# Side-chain requirements of a nanobody against protein archease

The nanobody covered a surface of protein archease where a largely acidic helix and neighbouring strands and loops presented both carboxylates and exposed aromatic rings.

Target sequence: MKGFEFFDVTADAGFWAYGHDLEEVFENAALAMFEVMTDTSLVEAAEERRVEITSEDRVSLLYDWLDELLFIHDTEFILFSKFKVKIDEKDDGLHLTGTAMGEEIKEGHERRDEVKAVTFHMMEILDEDGLIKARVILDL

Starting nanobody sequence: QLQLVESGGGLVQAGGSLRLSCTASGSPRRMGWFRQGPGKEREFVAYIIVANDYTYYADSVKGRFTISRDNAKNTLYLQMNSLKSEDTAVYYCAAKYRGGPIRRVWGKGTRVTVSS

This is the structural model for those sequences.
Amino acid sequence: MKGFEFFDVTADAGFWAYGHDLEEVFENAALAMFEVMTDTSLVEAAEERRVEITSEDRVSLLYDWLDELLFIHDTEFILFSKFKVKIDEKDDGLHLTGTAMGEEIKEGHERRDEVKAVTFHMMEILDEDGLIKARVILDL
Amino acid sequence: QLQLVESGGGLVQAGGSLRLSCTASGSPRRMGWFRQGPGKEREFVAYIIVANDYTYYADSVKGRFTISRDNAKNTLYLQMNSLKSEDTAVYYCAAKYRGGPIRRVWGKGTRVTVSS
């Protein structure tokens, strides 16, 4: 089963990401975002980028995770295809430590859409009977 | 020590306008506005990507609010037109910076009250 599903949004991209815990949802949301831009199966997980994030709540953390990956993509010209996320609750908020693995953009990569921004629009995280899901809308 | 200082809040009649300002220290890469209305959770209002001035708005304010900034003054603005009573809230400036662990920095907020 795919860890995400796209749905129709006029002029933008929207998806639900699924997981049995929040980390899996975040990993699948990142993969979904990069699937908008390329065929991630053609992106070798050769180089690693690490991030650390603290946010006020789960939705803000998801936004910050995706926004940071997009920022790295835009500034270092790298596509990611594999993600690992750990989330801890601490006194000052939710802490994410994550890695994204991929490679520099090459001629062999598929060019799909450009993501202009991750948005807070309709961003939501729901717990339903042991399955967590998150809705994300990207501006293209 | 990173700081955000908001100003421009006040009492305004429905249909009126206000302009909020936020002066930031350092070199933020994202800036935006959030608000918290009476009895409500804090909600997103508008964002700007500093590098290219790309902007995004919550649906509830599209067409009425405009986010902008003055790069030379490191100051973020929110022009609020056609104000409605439901826009009554404390408005918070927020910023994200490069480097280190990523954390959003918040201002103390400025109160906007829209009377009918």

Nothing was measured in the laboratory: all structures were predicted, and each effect was judged by how the model scored the interface. Numbering runs sequentially along each chain rather than following an antibody scheme. Each mutant was made from, and compared with, the best design so far.

## 1. Tyr47His

Tyr47His, in the framework before CDR2, was predicted to be deleterious and was dropped. The tyrosine had rested against target Tyr63. With the smaller, more polar histidine, the complex could not be modelled reliably, leaving the cause uncertain.

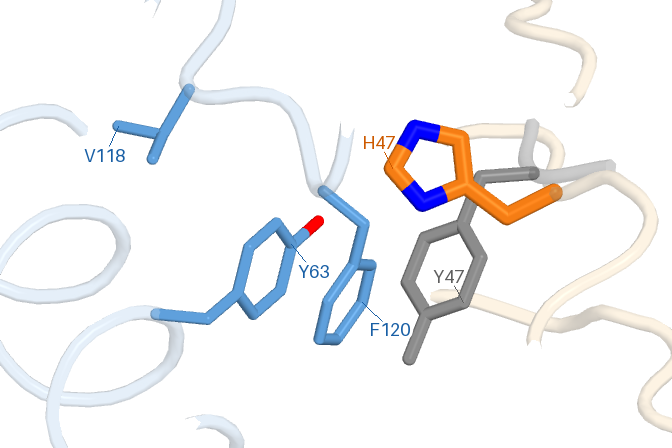
Binder Tyr47His with target Tyr63, Val118 and Phe120, showing the old side chain in gray, the new in orange and target residues in blue. Only one of the repeated predictions is pictured each time, with dashes for its possible hydrogen bonds; some don't hold up in repeat predictions, and the text doesn't count them.

## 2. Tyr54Arg

Predicted affinity was much lower with Tyr54Arg in CDR2. The tyrosine had lain against target Lys116, Ala117 and Asp139, hydrogen-bonding to the aspartate. The mutant had no dependable placement, but arginine plausibly sacrificed ring packing and brought positive charge too near that lysine.

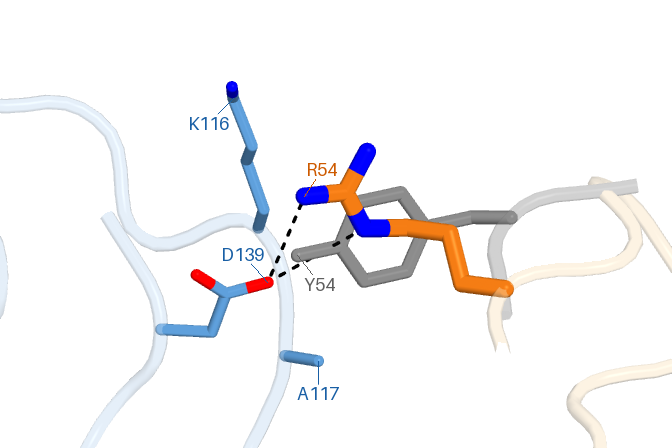
Binder Tyr54Arg with target Lys116, Ala117 and Asp139.

## 3. Arg103Tyr

The predicted effect of Arg103Tyr in CDR3 was negative. Arginine had contacted target Thr54 and formed a salt bridge with target Asp92. A neutral ring cannot supply that charge, a possible explanation, although the mutant's binding geometry remained unresolved.

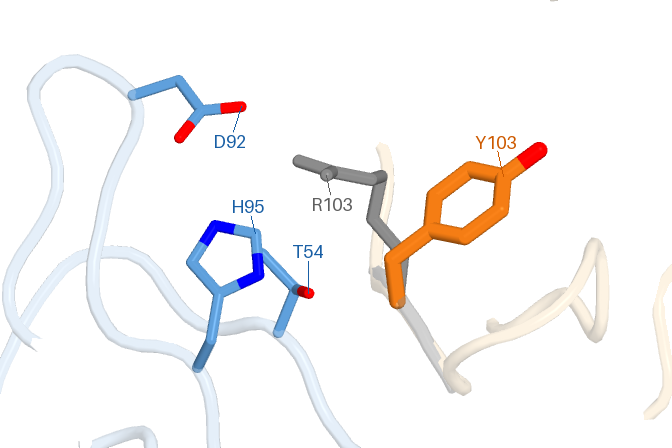
Binder Arg103Tyr with target Thr54, Asp92 and His95.

## 4. Arg104Lys

Arg104Lys, also in CDR3, was far inferior by the score. Arginine had bridged target Glu56 and Asp64, whereas lysine yielded no trustworthy complex. Since charge was preserved, the site probably depended on the reach and broad hydrogen-bonding edge of the guanidinium group.

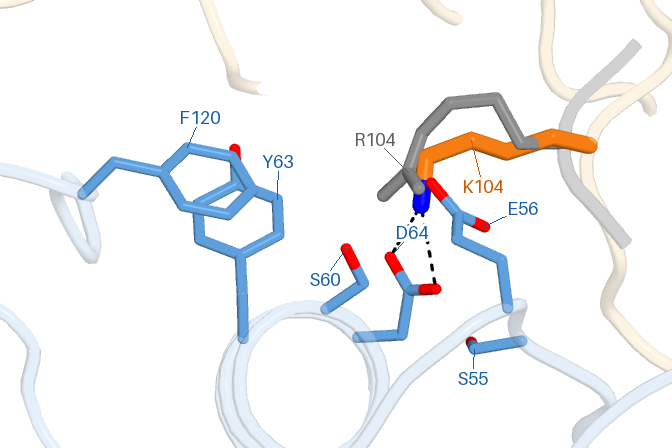
Binder Arg104Lys with target Ser55, Glu56, Ser60, Tyr63, Asp64 and Phe120.

## 5. Arg104Leu

Arg104Leu was predicted to destabilize the complex severely. No reliable arrangement emerged, but leucine cannot form arginine's salt bridges to target Glu56 and Asp64, and it presumably left both carboxylates without that partner.

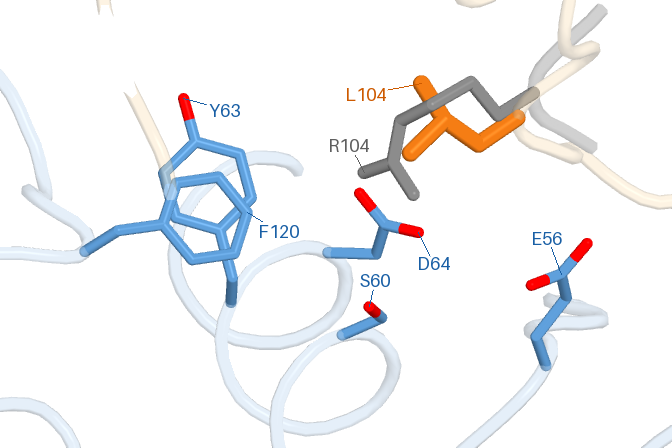
Binder Arg104Leu with target Glu56, Ser60, Tyr63, Asp64 and Phe120.

## 6. Tyr54Asn

Tyr54Asn lowered predicted affinity, so the starting design remained the best so far. The mutant's contacts could not be assigned. Asparagine can donate hydrogen bonds, but was probably too short to replace a ring that had spanned target Lys116, Ala117 and Asp139.

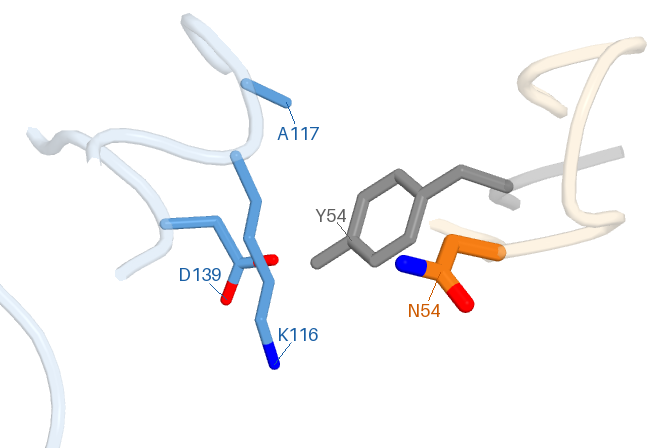
Binder Tyr54Asn with target Lys116, Ala117 and Asp139.

## 7. Pro101Val

Pro101Val in CDR3 was predicted to be beneficial and was carried forward. Proline had touched target Glu52, while valine also reached target Ile53. Valine favors extended backbones, which may have suited the adjacent strand pairing of binder Ile102 with target Glu52 and Thr54. Elsewhere, binder Arg98 gained a salt bridge to target Glu68, and binder Arg103 lost its contacts with target Thr54 and Asp92.

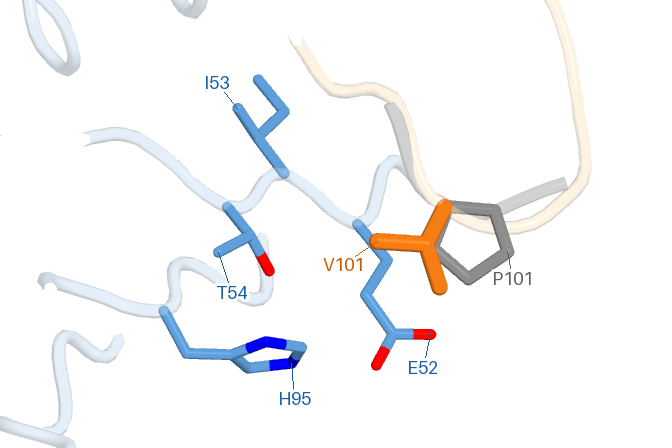
Binder Pro101Val with target Glu52, Ile53, Thr54 and His95.

## 8. Arg104Lys with Val101 present

In the Val101 background, Arg104Lys had a strongly negative predicted effect. Arginine had still paired with target Glu56 and Asp64, and the lysine mutant again lacked a credible placement. The nearby valine evidently did not relax the preference for arginine.

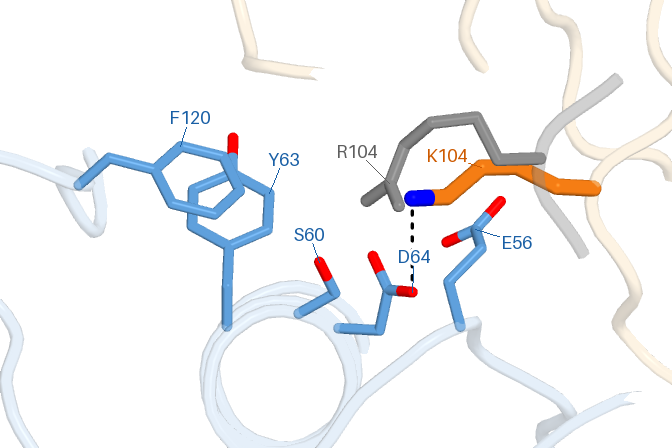
Binder Arg104Lys with target Glu56, Ser60, Tyr63, Asp64 and Phe120.

## 9. Tyr47Glu

Tyr47Glu was predicted to be highly deleterious. Glutamate only grazed target Tyr63, against which tyrosine had packed. Binder Tyr56 also lost its hydrogen bond and packing with that ring, and binder Tyr54 its packing against target Asp139. An added carboxylate may have been poorly tolerated beside the acidic helix.

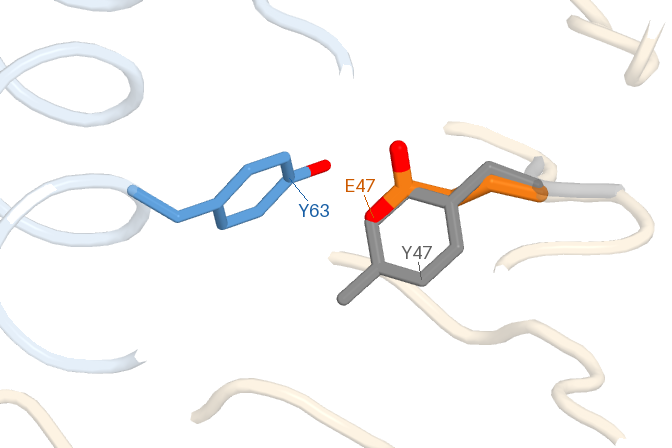
Binder Tyr47Glu with target Tyr63, the old binder superimposed on the new pose.

## 10. Tyr47Gly

Predicted affinity was higher with Tyr47Gly, which joined Val101 in the best design so far. Glycine gave up the contact with target Tyr63 and made no persistent one in its place. Binder Tyr56 shifted its packing from target Tyr63 and Thr119 to Ala117, binder Arg103 regained target Thr54, and binder Arg98 lost its bridge to target Glu68. Removing the side chain may have let neighbours settle in a way that histidine and glutamate did not, although the contacts alone did not explain the gain.

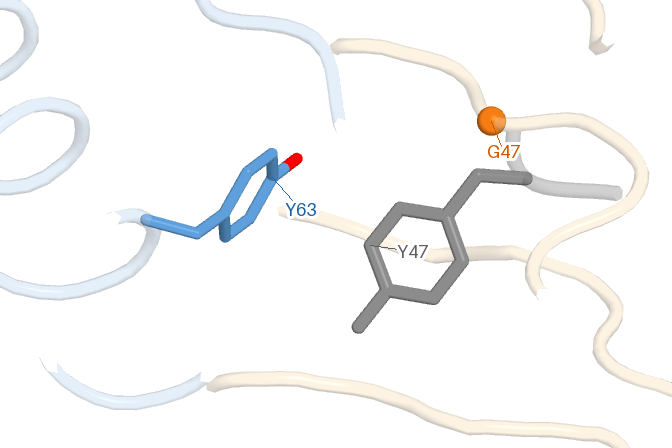
Binder Tyr47Gly with target Tyr63.

## 11. Pro28Ala and Arg29Tyr

Together, Pro28Ala and Arg29Tyr in CDR1 were predicted to stabilize the complex, and both were kept. Neither residue at binder position 28 engaged the target consistently. Binder Arg29 had formed a salt bridge with target Glu68 and leaned on target Phe71; tyrosine packed against both and hydrogen-bonded to the glutamate. Binder Lys96 and Arg98 gained salt bridges to that same glutamate, perhaps taking over the arginine's role. Neither change could be credited separately.

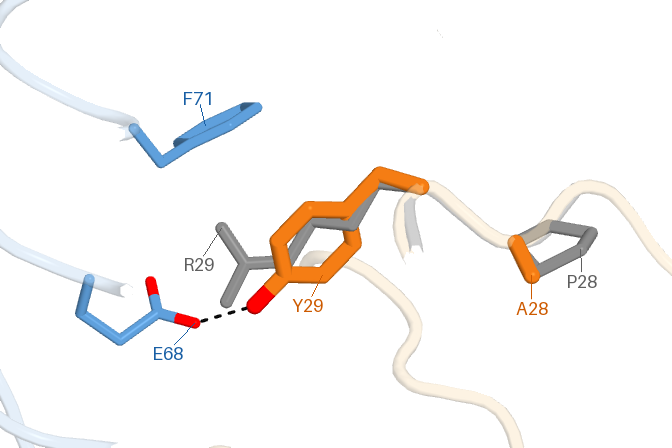
Binder Pro28Ala and Arg29Tyr with target Glu68 and Phe71.

## 12. Gly100Leu and Arg103Leu

The CDR3 pair Gly100Leu and Arg103Leu was markedly inferior by the score. Binder position 100 only brushed target Glu52 before and after. Binder Arg103 had contacted target Thr54 and, in this background, bridged to target Asp92, whereas leucine scarcely reached the threonine. Target Glu68 also lost its packing with binder Tyr29 and its bridge to binder Lys96. Loss of the arginine would fit the Arg103Tyr result, but glycine's flexibility may also have mattered.

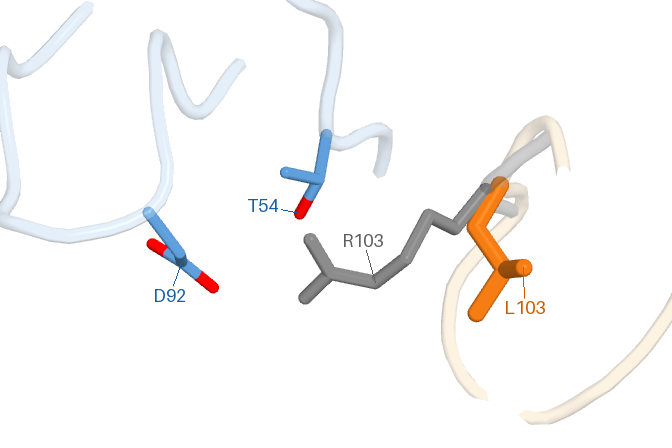
Binder Arg103Leu with target Thr54 and Asp92.

## 13. Val101Ile

Val101Ile was predicted to be roughly neutral, and valine was retained. In this background both residues lay against target Glu52, Ile53 and His95. Either branched side chain seemed adequate, with the extra carbon finding no new partner.

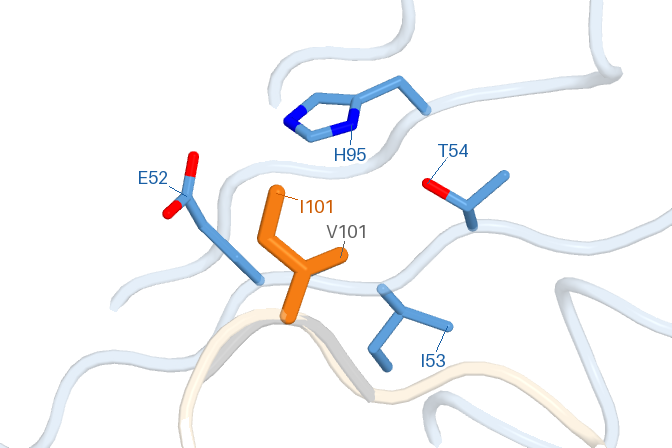
Binder Val101Ile with target Glu52, Ile53, Thr54 and His95.

## 14. Arg30Tyr

Arg30Tyr in CDR1 gave much lower predicted affinity. Arginine had packed against target Asp67 and formed a salt bridge with it; tyrosine found no lasting contact, and the nanobody shifted. Binder Ile49, Asp59 and Arg104 gained contacts with target Phe71, Lys116 and Asp67, respectively, while binder Tyr29, Phe44 and Tyr54 lost packing against target Glu68, Phe120 and Lys116. The arginine therefore appeared to help orient the nanobody.

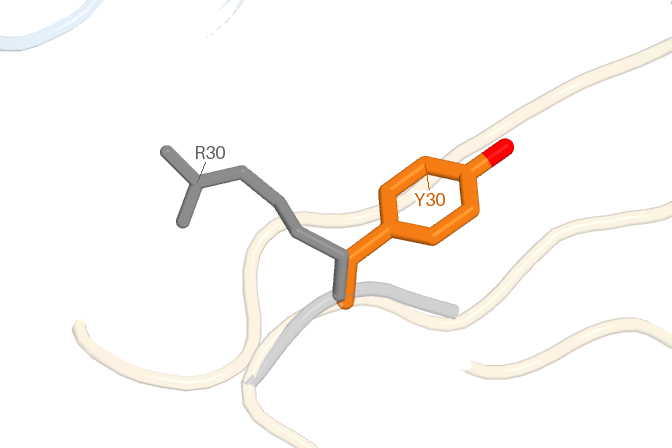
Binder Arg30Tyr, with the old binder superimposed on the new pose and no target residue near enough to draw.

## 15. Arg30Asn and Lys96Leu

Combining Arg30Asn in CDR1 with Lys96Leu in CDR3 was predicted to destabilize the complex greatly. Asparagine replaced the salt bridge to target Asp67 with a hydrogen bond. Lysine had bridged target Asp64, Asp67 and Glu68, but leucine merely skimmed the aspartates. Binder Tyr29 lost its hold on target Glu68, binder Tyr56 moved from target Ala117 to Thr119, and binder Arg104 gained packing against target Tyr63. Removing positive charge opposite the acidic helix was the likely cause, although neither change was tested alone.

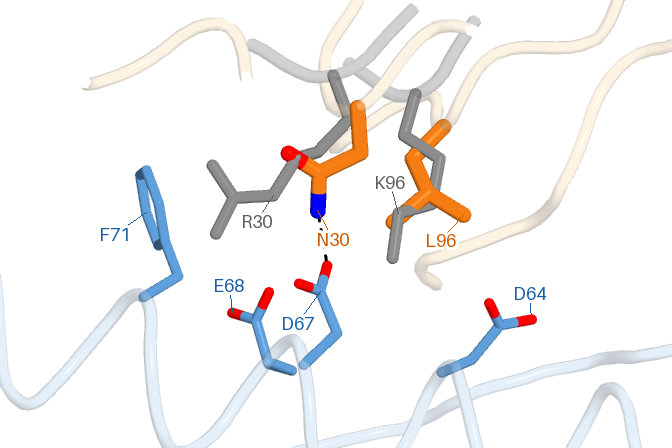
Binder Arg30Asn and Lys96Leu with target Asp64, Asp67, Glu68 and Phe71.

## What the predictions favored

The best design overall carried Pro28Ala, Arg29Tyr, Tyr47Gly and Pro101Val. It was far superior to the start by the score, and its interface was predicted with confidence.

Final nanobody sequence: QLQLVESGGGLVQAGGSLRLSCTASGSAYRMGWFRQGPGKEREFVAGIIVANDYTYYADSVKGRFTISRDNAKNTLYLQMNSLKSEDTAVYYCAAKYRGGVIRRVWGKGTRVTVSS

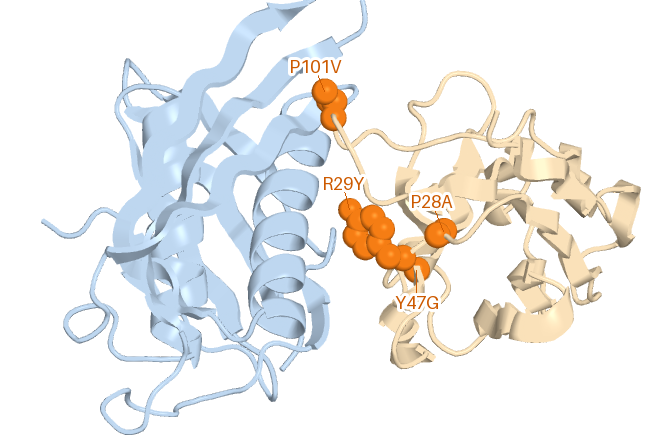
The final complex, with archease in pale blue, the nanobody in pale orange and side chains differing from the start as orange spheres.

The predictions favored positive side chains opposite the target's carboxylates: binder Arg30 at target Asp67, binder Lys96 and Arg98 along the acidic helix, and binder Arg103 near target Asp92. Binder position 104 called specifically for arginine between target Glu56 and Asp64.

Packing complemented these charges. The preferred design placed binder Tyr54 against target Lys116, Ala117 and Asp139, and binder Tyr29, tested only alongside Ala28, against target Glu68 and Phe71. Valine or isoleucine suited binder position 101, and glycine was the best residue tried at 47. The strand pairing of binder Ile102 and the packing of binder Phe34 and Phe44 against target Phe120 were present in both the starting and final designs, but these residues were never varied.

In the binder, the predictions argued against histidine or glutamate at 47, arginine or asparagine at 54, and even the conservative lysine at 104. Every mutant that removed positive charge from position 30, 96, 103 or 104, alone or in a pair, had lower predicted affinity.